Scientist: Which surface of the target, an AraC family transcriptional regulator from Pseudomonadota, does this 89-residue minibinder cover?

Target sequence: MIPGGRCAVLRVVGNTDNLEPAALYLYRDWLPASGEEVRDFPLYCQRLAFLPEVPEHEAIAELFLPLK

Starting binder: SSEYAKKVKGAEVEVRPAKIDKDGKDEPIFPLVPAFPPDVKTKEEKKKYAERQIKKAEKYGLEPKPEKYGGEAKKLKKIFSRILEALLQ

The predicted pose of the binder on its target:
């Protein structure tokens, strides 16, 4: 079970390939400017809406960057 | 991909408690390559940190599971590899 706690959360819509630039944005751009520190736990994603329930261009996922 | 990268800059990032209940009612799906803390700077340190983070995620059962997520699990593994490679630069 993933422990709860503070995360930087970014919603990603559409093709699963969009996860890559979103993750890089969080790490390379957002995190250095934020003043936050990451927890010793990986960035992860949760699928909120996906095939077959919705078409791919309407797929929704959230990226979670765990913070201290 | 390149256009989404430009669009995501300046996107709203919420800092909040995770909505996912640790009881497993809302299952997290796939760990991605971890973001590195400021004290992990060299390529060698980043590789070691990433390997430890992946192993930790596997102990929590957070791995792409083809039987549950089908072809998306394969795609996510490729995306993980690309993100890790980019972060090691």
């Amino acid at each position: 079970m993933i422990p709860g706690g503070r995360c930087a959360v970014l919603r990603v819509v559409g093709n699963t390939d969009n996860l890559e630039p979103a993750a890089l944005y969080l790490y390379r751009d957002w995190l250095p400017a934020s003043g936050e520190e990451v927890r010793d736990f990986p960035l992860y994603c949760q699928r909120l809406a996906f095939l077959p329930e919705v078409p791919e261009h309407e797929a929704i996922a959230e990226l979670f960057l765990p913070l201290k | 991909s390149s256009e989404y990268a430009k669009k995501v800059k300046g996107a709203e990032v919420e800092v909040r408690p995770a909505k996912i209940d640790k009881d497993g009612k809302d299952e997290p799906i796939f760990p991605l390559v971890p973001a590195f803390p400021p004290d992990v700077k060299t390529k060698e340190e980043k590789k070691k940190y990433a390997e430890r983070q992946i192993k930790k995620a596997e102990k929590y059962g957070l791995e792409p599971k083809p039987e549950k997520y089908g072809g998306e699990a394969k795609k996510l593994k490729k995306i993980f590899s690309r993100i890790l490679e980019a972060l090691l630069q």

Colleague: A broad one. Two binder strands pair with target strands, one along target C7 and V9, the other along target L43 and C45. The binder's helices cover the target helix running from T16 to W30 and the target loop around D40 and F41. All structures and binding outcomes here are computed, and only experiments could confirm them.

Scientist: What does the swap I29→M do? This isoleucine, in the binder's second strand, rests against target Q46 and R47.

Colleague: It is predicted to be harmless. Methionine touches target C45 and R47, with a backbone hydrogen bond to C45, apparently an even trade. The starting design stays.

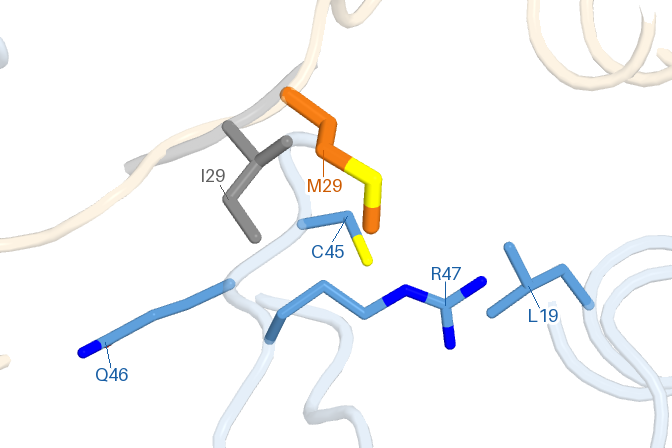
I29→M, with the old side chain gray, the new one orange, and target L19, C45, Q46 and R47 blue. Here and below, any dashes link polar atoms that lie close in one sampled model; the text goes by what most predictions agree on, which may be fewer bonds.

Scientist: And A11→Y with Y69→E? Both sit in binder loops, the alanine grazing target L10 and Y25, the tyrosine lying against target R47.

Colleague: The design comes out level in the prediction and is not kept. The new tyrosine contacts target L10, A22 and Y25, and the glutamate forms a salt bridge with R47, while binder V8 loses target A22. Gains and losses may cancel.

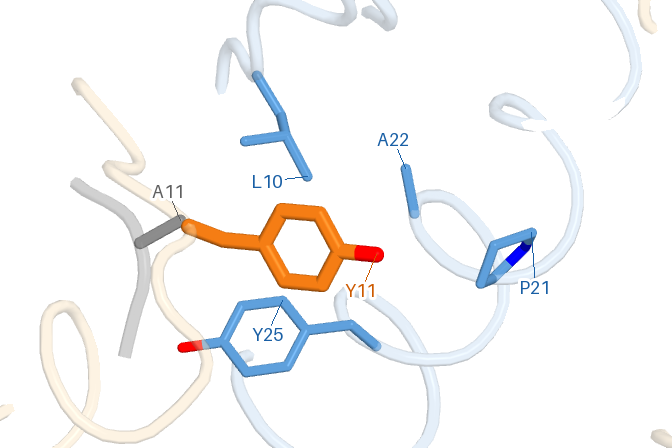
A11→Y beside target L10, P21, A22 and Y25.

Scientist: What about V33→G, where the second strand's valine only brushes target L43?

Colleague: It is predicted to bind far better and becomes the best design so far. The glycine backbone hydrogen bonds to target Y27 and to the backbone of target L43. Nearby, binder P28, F30 and L32 gain packing against target R47, C45 and L19, respectively. Glycine's small size and conformational freedom probably let the whole strand settle against the target.

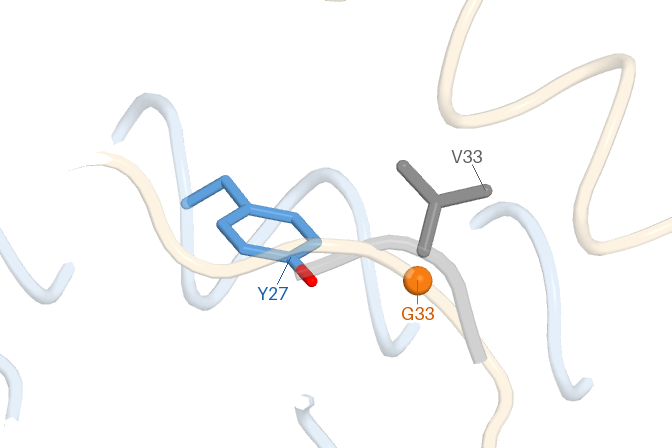
V33→G next to target Y27.

Scientist: With that glycine in place, how does K19→E fare? The loop lysine hardly reaches target G4.

Colleague: The model finds it about as likely to bind, so lysine stays. Glutamate makes no lasting target contact, which may be why reversing the charge matters so little.

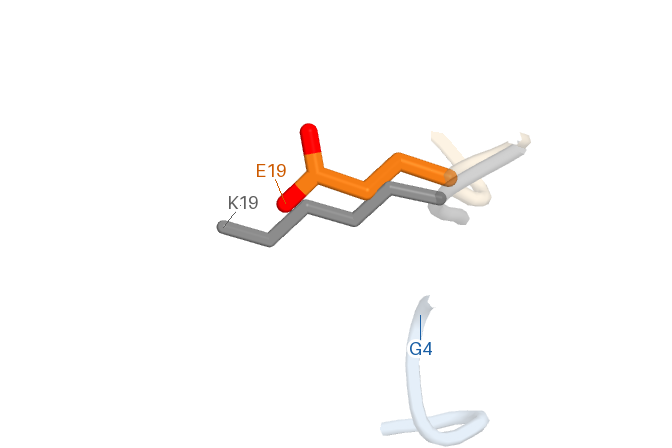
K19→E near target G4.

Scientist: In the binder's third helix, I83 leans on target E20 and Y27. What happens with I83→Y?

Colleague: It underperforms in silico and is dropped. Tyrosine lies against target A23, L24 and Y27, but binder G33 loses its hydrogen bond to Y27, and binder Y4 changes partners. The larger ring may disturb how target Y27 meets the binder's strand.

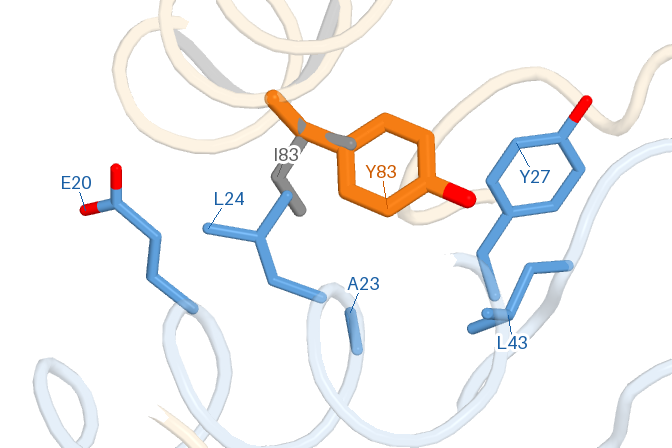
I83→Y among target E20, A23, L24, Y27 and L43.

Scientist: And P38→S, at a loop proline in faint contact with target E37?

Colleague: The prediction is essentially unchanged, and proline remains. Serine hydrogen bonds to E37 through both backbone and side chain. Such bonds compete with water, so they may bring little net gain.

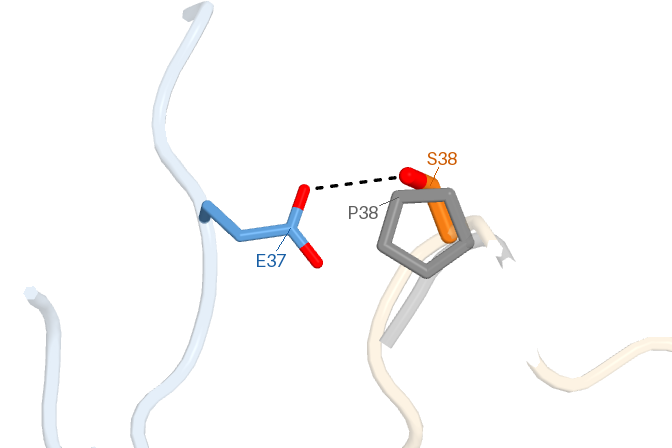
P38→S beside target E37.

Scientist: How about P28→A together with I79→R? The loop proline packs against target R47 and shares a backbone hydrogen bond with it. The isoleucine, in the third helix, touches target T16 and E20.

Colleague: That design comes out behind in the prediction and is set aside. Alanine keeps the R47 contacts and adds target F50. Arginine hydrogen bonds to T16 and reaches target L19 in place of E20. Binder G33 again loses its bond to target Y27, a plausible cost, though neither swap can be blamed individually.

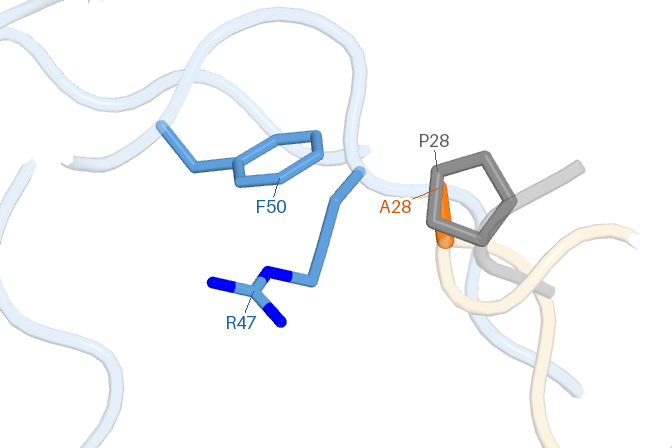
P28→A with target R47 and F50.

Scientist: Binder Q53, in the second helix, hydrogen bonds to target D40 and sits against F41 and P42. What does Q53→V do?

Colleague: It is predicted to be harmful, so glutamine stays. Valine retains only the P42 contact. Its short, nonpolar side chain cannot hydrogen bond to D40, which probably loosens the hold on this target loop.

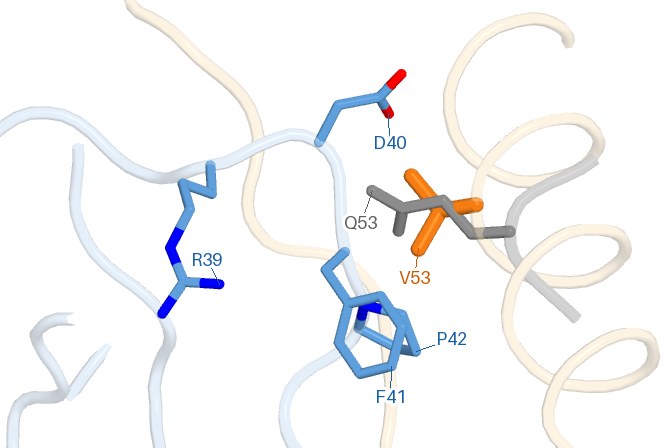
Q53→V facing target R39, D40, F41 and P42.

Scientist: What about E27→P with E72→F? Binder E27, in a loop, hydrogen bonds to target Q46. Binder E72, in the third helix, hydrogen bonds to target T16, forms a salt bridge with R47 and touches F50.

Colleague: The pair ties in silico with the best design so far and is not adopted. Proline packs against Q46 and bonds to it through the backbone, while phenylalanine rests on T16 and R47. New packing may offset the lost polar contacts.

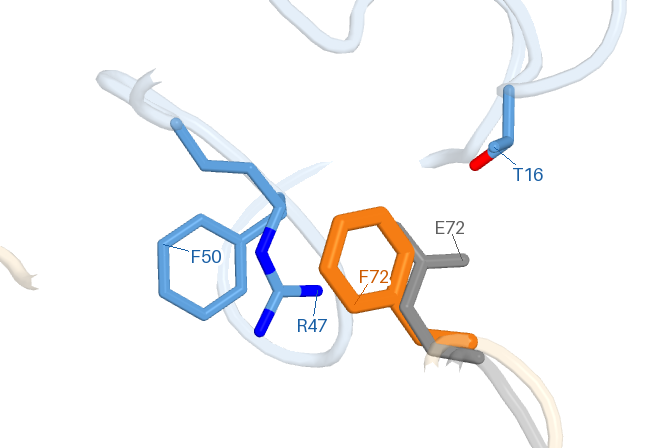
E72→F near target T16, R47 and F50.

Scientist: And P17→R with R82→M? The proline, in the first strand, skims target G5 and R6. The arginine, in the third helix, lies against target E20 and forms a salt bridge with it.

Colleague: This design is less likely to bind, by the model, and both swaps are discarded. The new arginine touches G5, and methionine still meets E20 but cannot pair with its charge. The missing salt bridge is a reasonable suspect, although neither swap appears alone.

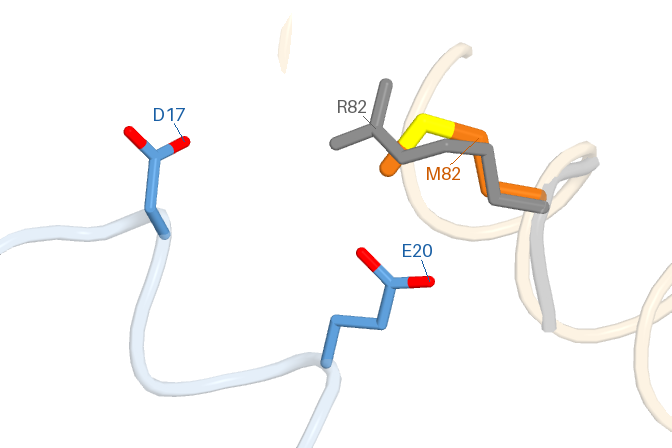
R82→M opposite target D17 and E20.

Scientist: Binder E14, also in the first strand, pairs its backbone with target V9. How does E14→K turn out?

Colleague: It is predicted to be harmless, without earning a place. Lysine makes the same backbone bond, which suggests that strand pairing matters more here than side-chain charge.

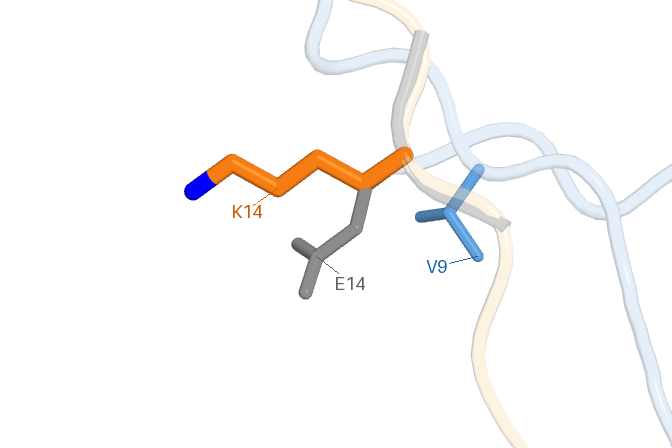
E14→K alongside target V9.

Scientist: What of K75→L? This third-helix lysine touches target T16 and forms a salt bridge with target D17.

Colleague: Predicted binding is about the same, and lysine is retained. Leucine keeps the T16 contact, while binder R82 picks up a salt bridge to target D17, perhaps making up for the one lost.

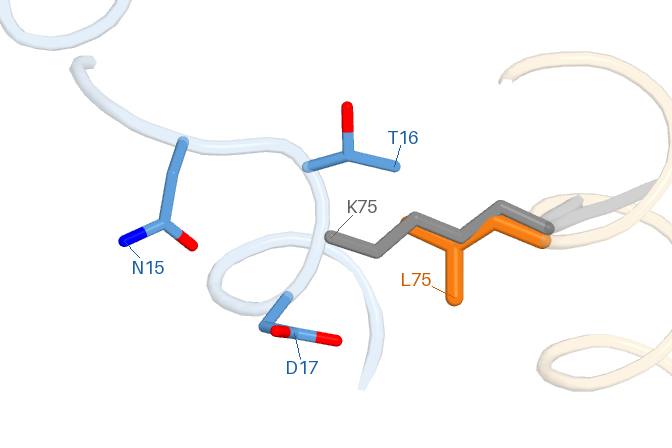
K75→L by target N15, T16 and D17.

Scientist: And E27→D, shortening the loop glutamate that hydrogen bonds to target Q46?

Colleague: It comes out even in the prediction, so glutamate stays. Aspartate touches Q46 without the hydrogen bond, suggesting that this bond contributes little.

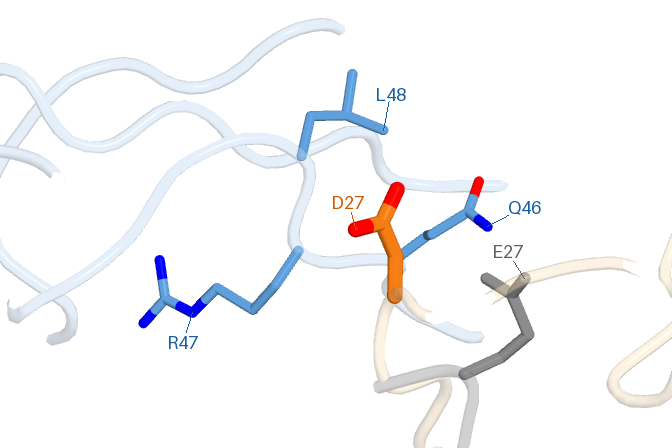
E27→D near target Q46, R47 and L48.

Scientist: Just past the second strand, binder A35 rests on target V38. What does A35→E do?

Colleague: It is predicted to bind far worse and is rejected. Glutamate finds no stable target contact. Binder P28 also loses its backbone bond to target R47, and binder I29 loses target Y44 and Q46. A charge probably fits poorly against this nonpolar patch, and the disturbance seems to spread along the strand.

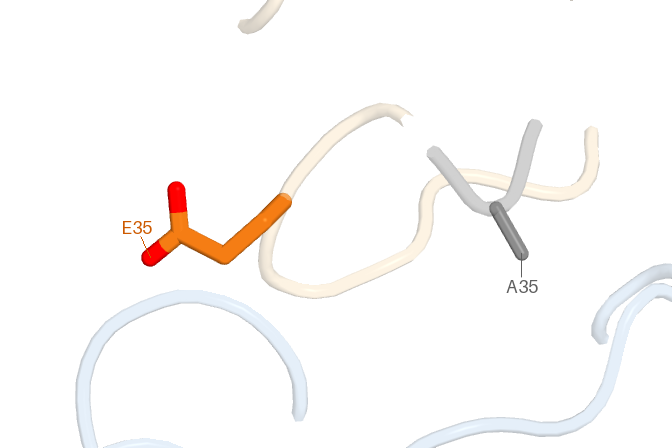
A35→E, with the old binder laid onto the new pose and no target residue close enough to draw.

Scientist: What about A35→V with E27→Q? Again, the alanine starts on target V38 and the glutamate bonds to target Q46.

Colleague: Together they are predicted to be harmless, though neither is carried forward. Valine nestles against target V38, P42 and L43. Glutamine touches target Q46 and L48, bonding to Q46 through its backbone. Binder position 35 thus seems to accept some nonpolar bulk, pointing to glutamate's charge or length as the earlier problem.

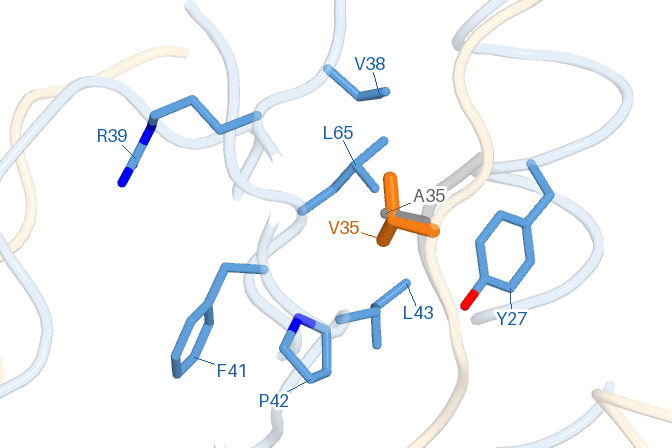
A35→V among target residues including Y27, V38, P42 and L43.

Scientist: How does G24→D with P31→I fare? The loop glycine has no persistent target contact, and the second-strand proline only grazes target P42, L43 and Y44.

Colleague: The design outperforms in silico and becomes the best design so far. Isoleucine packs against P42, while aspartate still has no steady partner. Isoleucine suits a strand better than proline does, so it may stabilize the pairing, but the credit cannot be divided between the swaps. Binder Y4 also moves onto target L24, Y25 and R28, though it does so in some losing designs too.

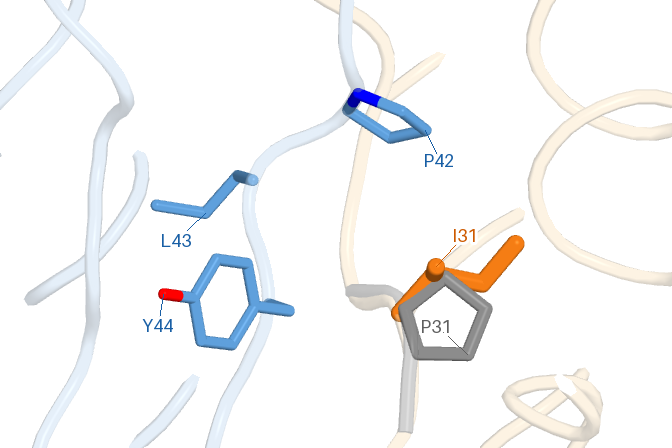
P31→I beside target P42, L43 and Y44.

Scientist: From that design, what does K75→R do? The lysine still contacts target T16 and pairs with target D17.

Colleague: The model sees no real difference, so lysine stays. Arginine preserves both contacts and adds a salt bridge to target E56. Since leucine also ties here, charge pairing at this position appears to count for little.

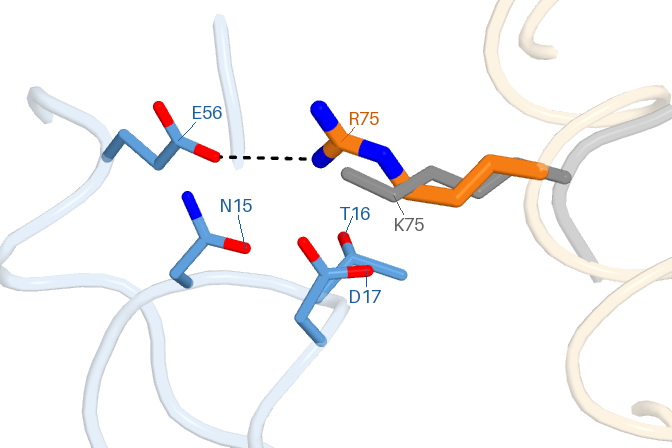
K75→R with target N15, T16, D17 and E56.

Scientist: And Q53→K with E72→H? The glutamine bonds to target D40 and touches F41 and P42. The glutamate bonds to target T16, packs against T16 and F50, and pairs with R47.

Colleague: This design falls far behind in the prediction and is not kept. Lysine scarcely reaches D40 and P42, and histidine retains only the packing on T16 and F50. Binder R52 loses its salt bridge to target D40, and binder G33 its bond to target Y27. Because Q53→V is predicted to hurt alone, while the design with E72→F ties, losing the glutamine is the likelier cause, though histidine may contribute.

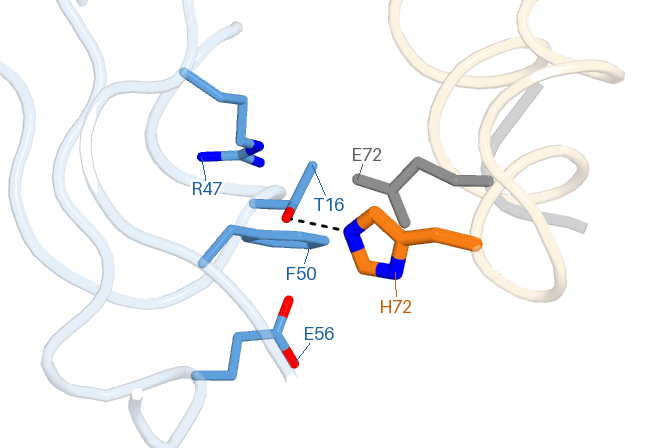
E72→H near target T16, R47, F50 and E56.

Scientist: Which design is best overall?

Colleague: The one carrying V33→G, G24→D and P31→I. It is predicted to bind far better than the start, with a confidently modelled interface.

Final binder: SSEYAKKVKGAEVEVRPAKIDKDDKDEPIFILGPAFPPDVKTKEEKKKYAERQIKKAEKYGLEPKPEKYGGEAKKLKKIFSRILEALLQ

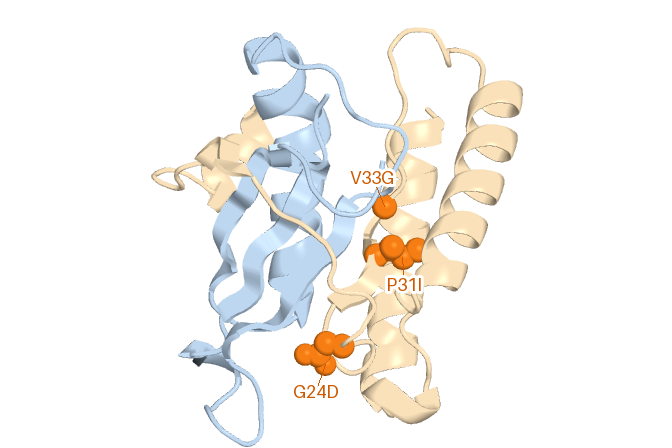
The final complex, with the target pale blue, the binder pale orange and the side chains changed from the start as orange spheres.

Scientist: So what does this target want from a binder?

Colleague: The predictions favor close backbone pairing along target L43 to R47, with glycine at binder position 33 bonding to target L43 and Y27. Nonpolar binder residues I29, F30, I31 and L32 pack alongside, although I31 is favored only in company with D24. The binder's first strand supplies a second pairing, and its Y4 and V8 cover the target helix.

They also favor a small nonpolar residue at binder position 35, and glutamine at 53, joining binder R52 and K56 around target D40. In the third helix they prefer isoleucine to tyrosine at 83 and, less certainly, keep isoleucine at 79 and arginine at 82, facing target E20. Binder positions 14, 19, 27, 38 and 75 look tolerant, and extra polar contacts at 38 or 75 bring no clear gain. The predictions argue against glutamate at 35, valine and probably lysine at 53, and swaps that separate binder G33 from target Y27.